Side-chain preferences of a minibinder against a transhydrogenase alpha subunit

The target was the NAD/NADP transhydrogenase alpha subunit from Bacillales, or possibly a single domain of it.

Target sequence: MKCIAVYTNSFELFSDIFEQVINTPLADNEEKVIEGITVSESGEVPQNYIDKMKTKTEVVVMKVKDSDITILQHRDVFEIFLPEKEKVVMS

Starting minibinder, 92 residues: GIHTFELPNGEEIQIPIDVDVNKVSDEEEQAMIAEKNAILDRELVRRAKSLSPPEARILERNIRMIKLIVMAFTKKYFREARAERELRKALQ

A model of the two together, with the target as the first chain:
Amino acid sequence: MKCIAVYTNSFELFSDIFEQVINTPLADNEEKVIEGITVSESGEVPQNYIDKMKTKTEVVVMKVKDSDITILQHRDVFEIFLPEKEKVVMS
Amino acid sequence: GIHTFELPNGEEIQIPIDVDVNKVSDEEEQAMIAEKNAILDRELVRRAKSLSPPEARILERNIRMIKLIVMAFTKKYFREARAERELRKALQ
Repeated sequence: MKCIAVYTNSFELFSDIFEQVINTPLADNEEKVIEGITVSESGEVPQNYIDKMKTKTEVVVMKVKDSDITILQHRDVFEIFLPEKEKVVMS
Repeated sequence: GIHTFELPNGEEIQIPIDVDVNKVSDEEEQAMIAEKNAILDRELVRRAKSLSPPEARILERNIRMIKLIVMAFTKKYFREARAERELRKALQ
């Protein structure tokens, strides 16, 4: 799994950034600033890390048909977990 | 396609999002967003009936997140459908 971390606690900013990221995915290990918010990509995230993070507070988990997308929110970060070989835009 | 959302308690919400390439106006996009929001509001009310106030607040926060995700995908699919419609016109 790859992880896109969006460093905000604002649902409104996350929504705008999520829309941009699903339309134009970040490159491998890319970090950039979108609307004043740091957004970063990291690859090779193991499933047991994802499962551990699900035990944190305020977790939202999403599955998209034909794609496994997990979205977690804790404290001041939203984390988007995606399959490394599949682009949501291309489904 | 059908978007399935898994809540922290293991329950699921399924939201279909399908855009007709021939119905891609801004008004149709906003109507679909409003429709999906209404579905999610009904799910919140239905599922909250058996919950304590702290549990209901967690559900409400998750529903709010799902609304934002559904809106983002709806806008994406309308953008894609508009691009497809323009491609079809160019090939005529």

The site combined a helical face, bearing target F11, F14, S15, F18, E19, I22 and N23, with strands bearing V60 to V64 and I71 to Q73. The binder laid its second helix across this largely hydrophobic surface and its first strand beside target M62 and V64. Binding was never measured, and all structures and outcomes described here were computed. Each trial added mutations to the best design so far, called the reference, and was compared with it.

In trial 1, with E6K in place, the binder was predicted to bind less well. Binder E6, on the first strand, had only grazed target V61, M62 and K63, and the variant could not be placed reliably. Reversing the charge near target K63 may have introduced repulsion. The starting design remained the reference.

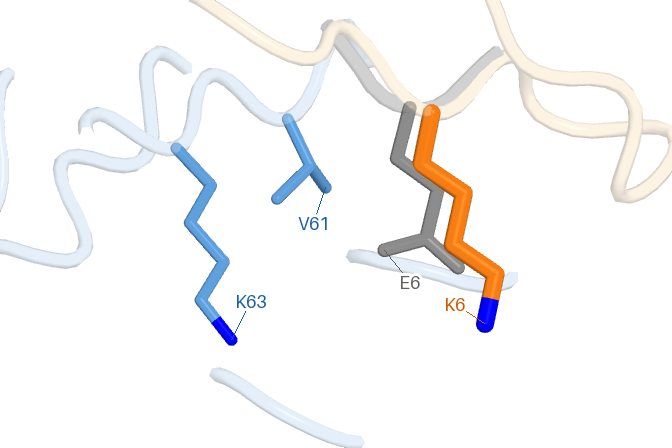
E6K beside target V61 and K63, with the old side chain in gray, the new one in orange and target residues in blue. Each close-up shows one of several predicted models, with close polar atoms joined by dashes; only those that persist from model to model count as bonds in the text.

In trial 2, M65E seemed to hurt modelled binding severely and was discarded. From the second helix, binder M65 had nestled among target F11, F14, V60, Q73 and F78, whereas glutamate yielded no dependable complex. The likely cause was the cost of burying a charge in a mostly nonpolar pocket.

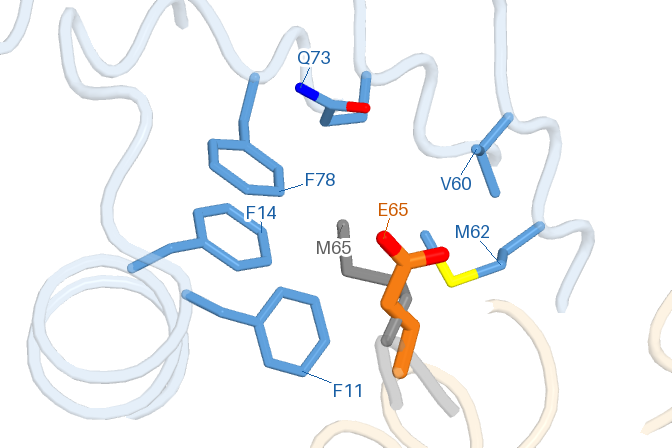
M65E with target F11, F14, V60, M62, Q73 and F78.

For P8Q, in trial 3, the prediction was better binding. Binder P8, in a loop, had made no consistent contact, while glutamine lay against target V60 and V61 and hydrogen-bonded to the V61 backbone. Its amide, a donor that proline lacks, probably helped secure the target's strand edge. Binder H3 and the T4 backbone also gained hydrogen bonds to target D66, although binder M65 lost target F78. This variant became the reference.

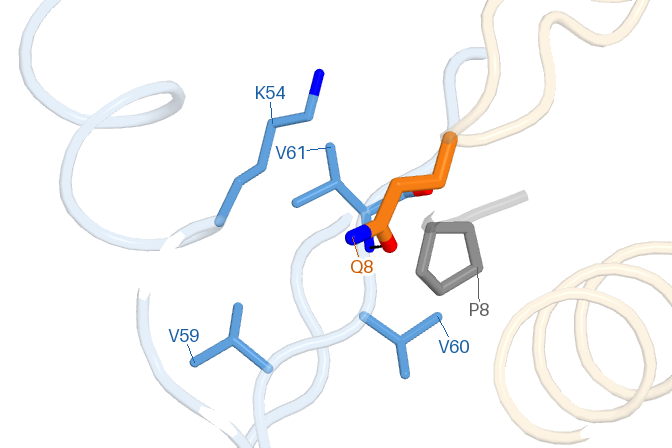
P8Q with target K54, V59, V60 and V61.

In trial 4, the computed affinity of the R64K variant was on par with the reference. Both side chains rested on target F11 from the second helix, suggesting that either aliphatic stem could cover the ring. Arginine was retained.

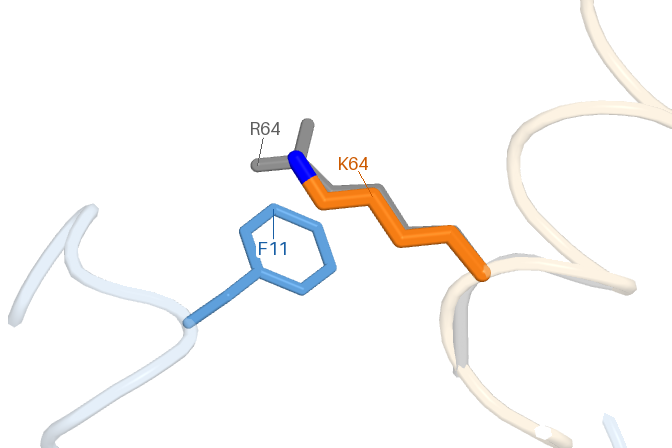
R64K beside target F11.

Trial 5 combined Q8V, R61H and K75H, which left predicted affinity far lower. In the reference, binder Q8 had bonded to the target V61 backbone, while on the second helix R61 had met target V60 and Q73 and K75 had brushed target E19. The variant found no reliable placement and was dropped. Valine cannot form glutamine's side-chain hydrogen bond, but its share of the loss could not be separated from that of the histidines.

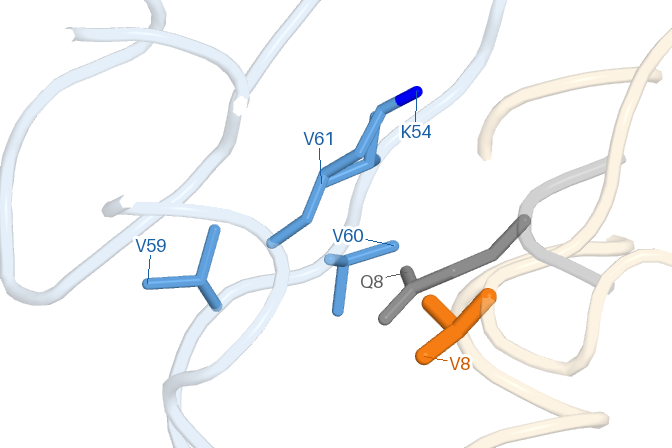
Q8V with target K54, V59, V60 and V61.

With E6R and R61Y, in trial 6, modelled engagement of the target waned sharply. Binder E6 had paired its backbone with target K63 and lain against K65, while binder R61 had touched target V60 and hydrogen-bonded to Q73. No trustworthy complex emerged, and neither mutation was kept. A positive charge near two target lysines echoed E6K, although the bulky tyrosine may also have contributed.

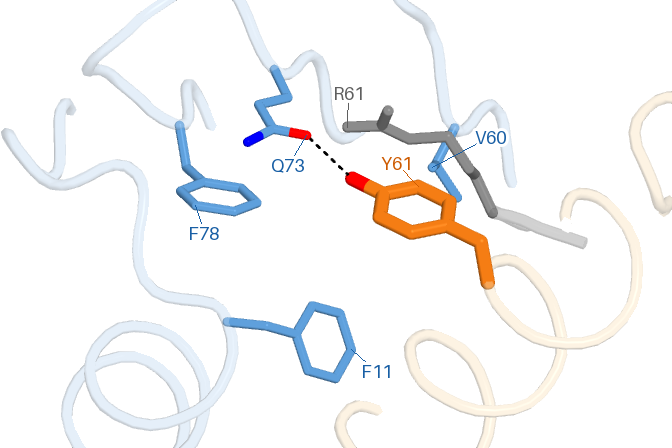
R61Y with target F11, V60, Q73 and F78.

In trial 7, with R61T, N62A and K75R in its second helix, the binder was predicted to bind far better. T61 kept contact with target V60 but gave up the bond to Q73, and A62 exchanged a hydrogen bond to the target V61 backbone for glancing contact with V60 and M62. Binder R75 formed a salt bridge with target E19, and binder I58 reached target V60. The ion pair, or a closer fit allowed by smaller side chains, may have outweighed the lost bonds. All three mutations were carried forward, their separate effects unresolved.

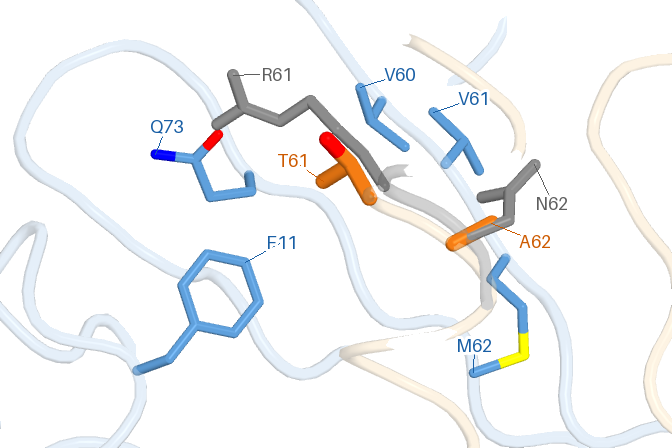
R61T and N62A with target F11, V60, V61, M62 and Q73.

In trial 8, L68A and I69V together seemed to help predicted binding. Binder L68 had touched target F11 and S15, whereas A68 sat against F14 and S15 and hydrogen-bonded to S15 through its backbone. Binder I69 had reached target F18, M62, V64 and I71, of which valine kept only F18, a ring that binder F73 now also met. Trimming these side chains perhaps let the helix settle closer. The pair entered the reference.

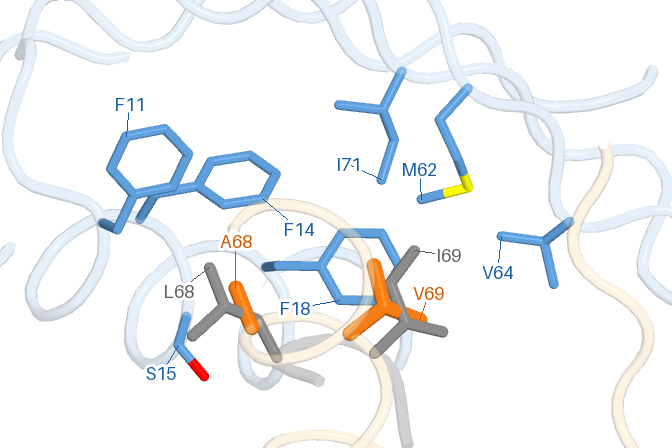
L68A and I69V with target F11, F14, S15, F18, M62, V64 and I71.

For E6Q, A68S and F73Y, in trial 9, the computed verdict was worse binding. Binder Q6 preserved the glutamate's contacts, and S68 added a hydrogen bond to the target F11 backbone. Binder Y73 bonded to target S67 but lost V64, while binder M65 lost target F11. The new bonds may not have repaid the burial of hydroxyl groups or the removal of a negative charge. The reference stood.

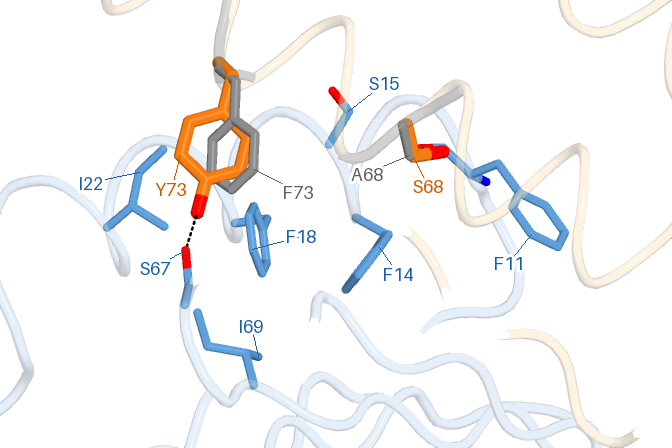
A68S and F73Y with target F11, F14, S15, F18, I22 and S67.

In trial 10, the variant carrying M65S and A68F declined steeply in computed affinity. Binder M65 had filled the space among target F11, V60, M62, I71, L72 and Q73, with binder A68 close against target F14 and S15. The variant had no dependable bound arrangement and was rejected. Serine could have left a cavity, and phenylalanine could have crowded the target helix.

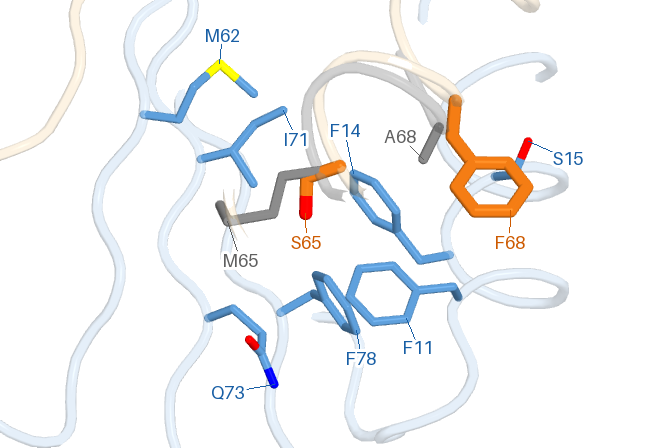
M65S and A68F with target F11, F14, S15, M62, I71, Q73 and F78.

In trial 11, K76N left expected affinity higher. Binder K76, on the second helix, had merely leaned on target N23, whereas asparagine hydrogen-bonded to it, suggesting that a short amide better matched this polar rim. Binder V69 gained target V64, while binder E12 ceased to pack against target K65. The mutation was adopted.

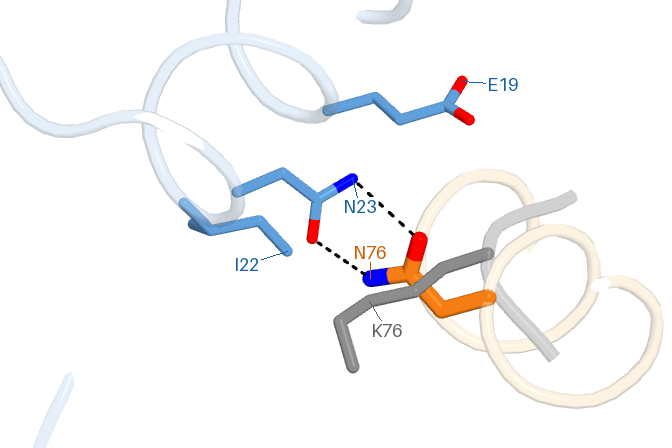
K76N with target E19, I22 and N23.

With F5Y, E6W and T61F, in trial 12, predicted engagement weakened greatly. The binder shifted, so that its position 6 paired with the backbone of target V61 instead of K63, and its T4 with target K63 instead of K65. Binder Y5 kept target M62 but lost V64, binder F61 met target E58 instead of V60, and binder H3 left target D66. The added bulk may have pushed the strand out of register, though no one mutation could be blamed. None was kept.

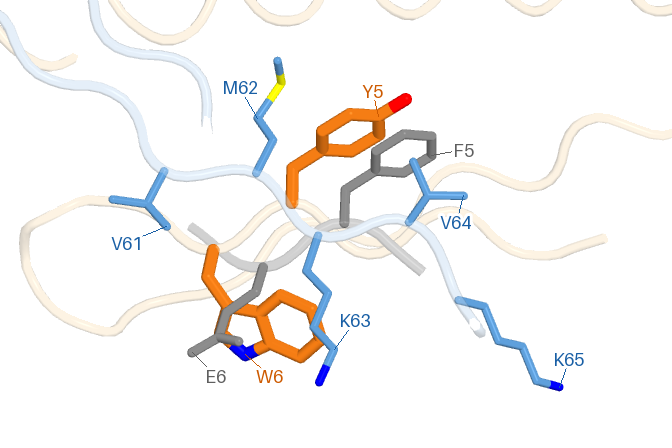
F5Y and E6W along target V61 to K65.

In trial 13, with F5L and R64Q in place, the binder was expected to bind about as well as before. Binder L5 still covered target M62 and V64, and binder Q64 still touched target F11, so an aromatic ring and a positive charge appeared dispensable at these respective positions. The reference was unchanged.

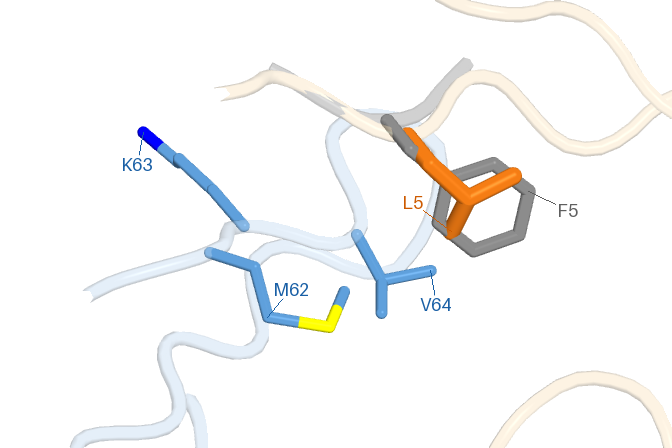
F5L with target M62, K63 and V64.

In trial 14, F5W seemed to hurt computed binding and was set aside. Tryptophan retained target M62 and V64, but binder V69 and F73 both lost V64, and binder H3 lost its hydrogen bond to target D66. The larger ring probably disturbed its neighbours more than new contacts, including a salt bridge from binder R75 to target D16, could offset.

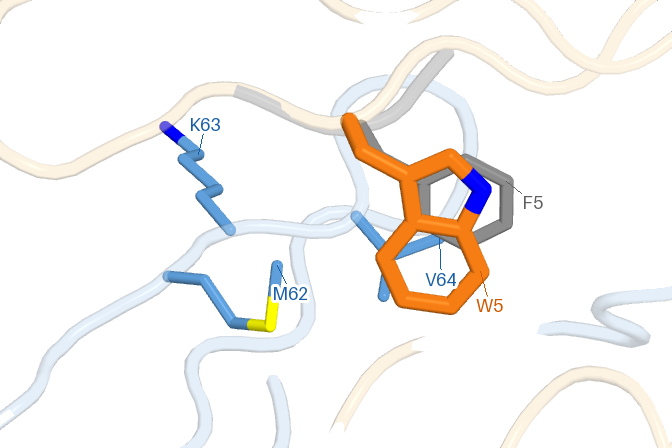
F5W with target M62, K63 and V64.

For E12G, R64Y and V69F, in trial 15, the prediction was no appreciable difference. Glycine removed the salt bridge from the binder's second strand to target K65, and Y64 stayed on target F11. Binder F69 added target S67 to F18 and V64, while binder F73 lost V64. Gains and losses may have cancelled, and the reference was retained.

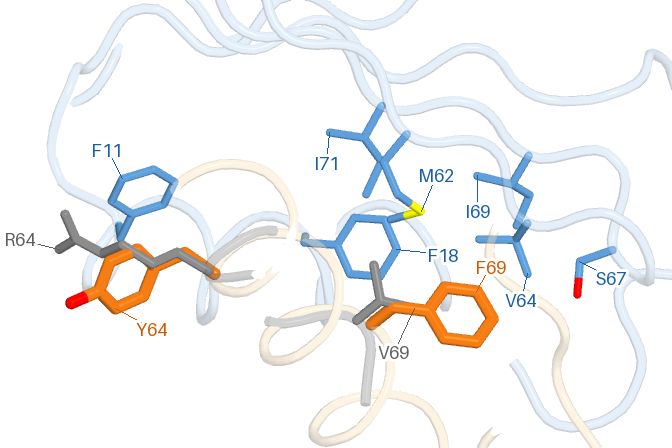
R64Y and V69F with target F11, F18, M62, V64, S67 and I71.

In trial 16, the modelled affinity of the M65L variant roughly matched the reference. Leucine kept target M62, I71 and Q73 and exchanged V60 and L72 for F11 and F78. The pocket apparently accepted another hydrophobic side chain of similar size, and methionine stayed.

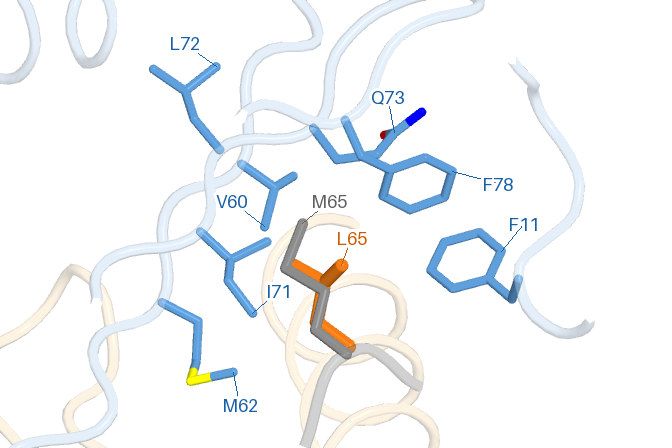
M65L with target F11, V60, M62, I71, L72, Q73 and F78.

The best design overall came from trial 11 and carried P8Q, R61T, N62A, L68A, I69V, K75R and K76N. It was predicted to bind far better than the start, with a confidently modelled interface.

Final sequence: GIHTFELQNGEEIQIPIDVDVNKVSDEEEQAMIAEKNAILDRELVRRAKSLSPPEARILETAIRMIKAVVMAFTRNYFREARAERELRKALQ

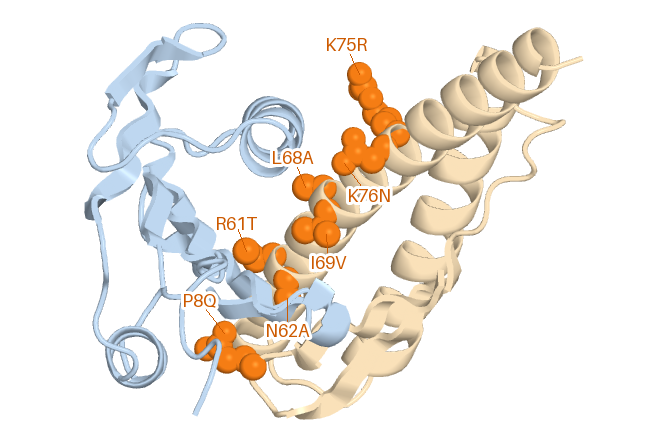
The final complex, with the target in pale blue, the binder in pale orange and side chains differing from the start as orange spheres.

The predictions favored a binder whose first strand paired with target K63 and K65, flanked by binder H3 bonding to target D66 and binder Q8 to the target V59 and V61 backbone. On that strand they preferred glutamate at position 6 and phenylalanine or leucine at 5. On the binder's helix they favored methionine or leucine at 65, hydrophobic residues at 69 and 73 against target F18, and small residues at 61, 62 and 68, although these small residues were tested only in combinations. At the polar rim, binder R75 and R79 paired with target E19 and binder N76 with target N23, while binder position 64 tolerated varied side chains. The predictions disfavored glutamate at binder position 65, lysine at 6 and tryptophan at 5 and, less certainly, aromatic rings at 61 or 68.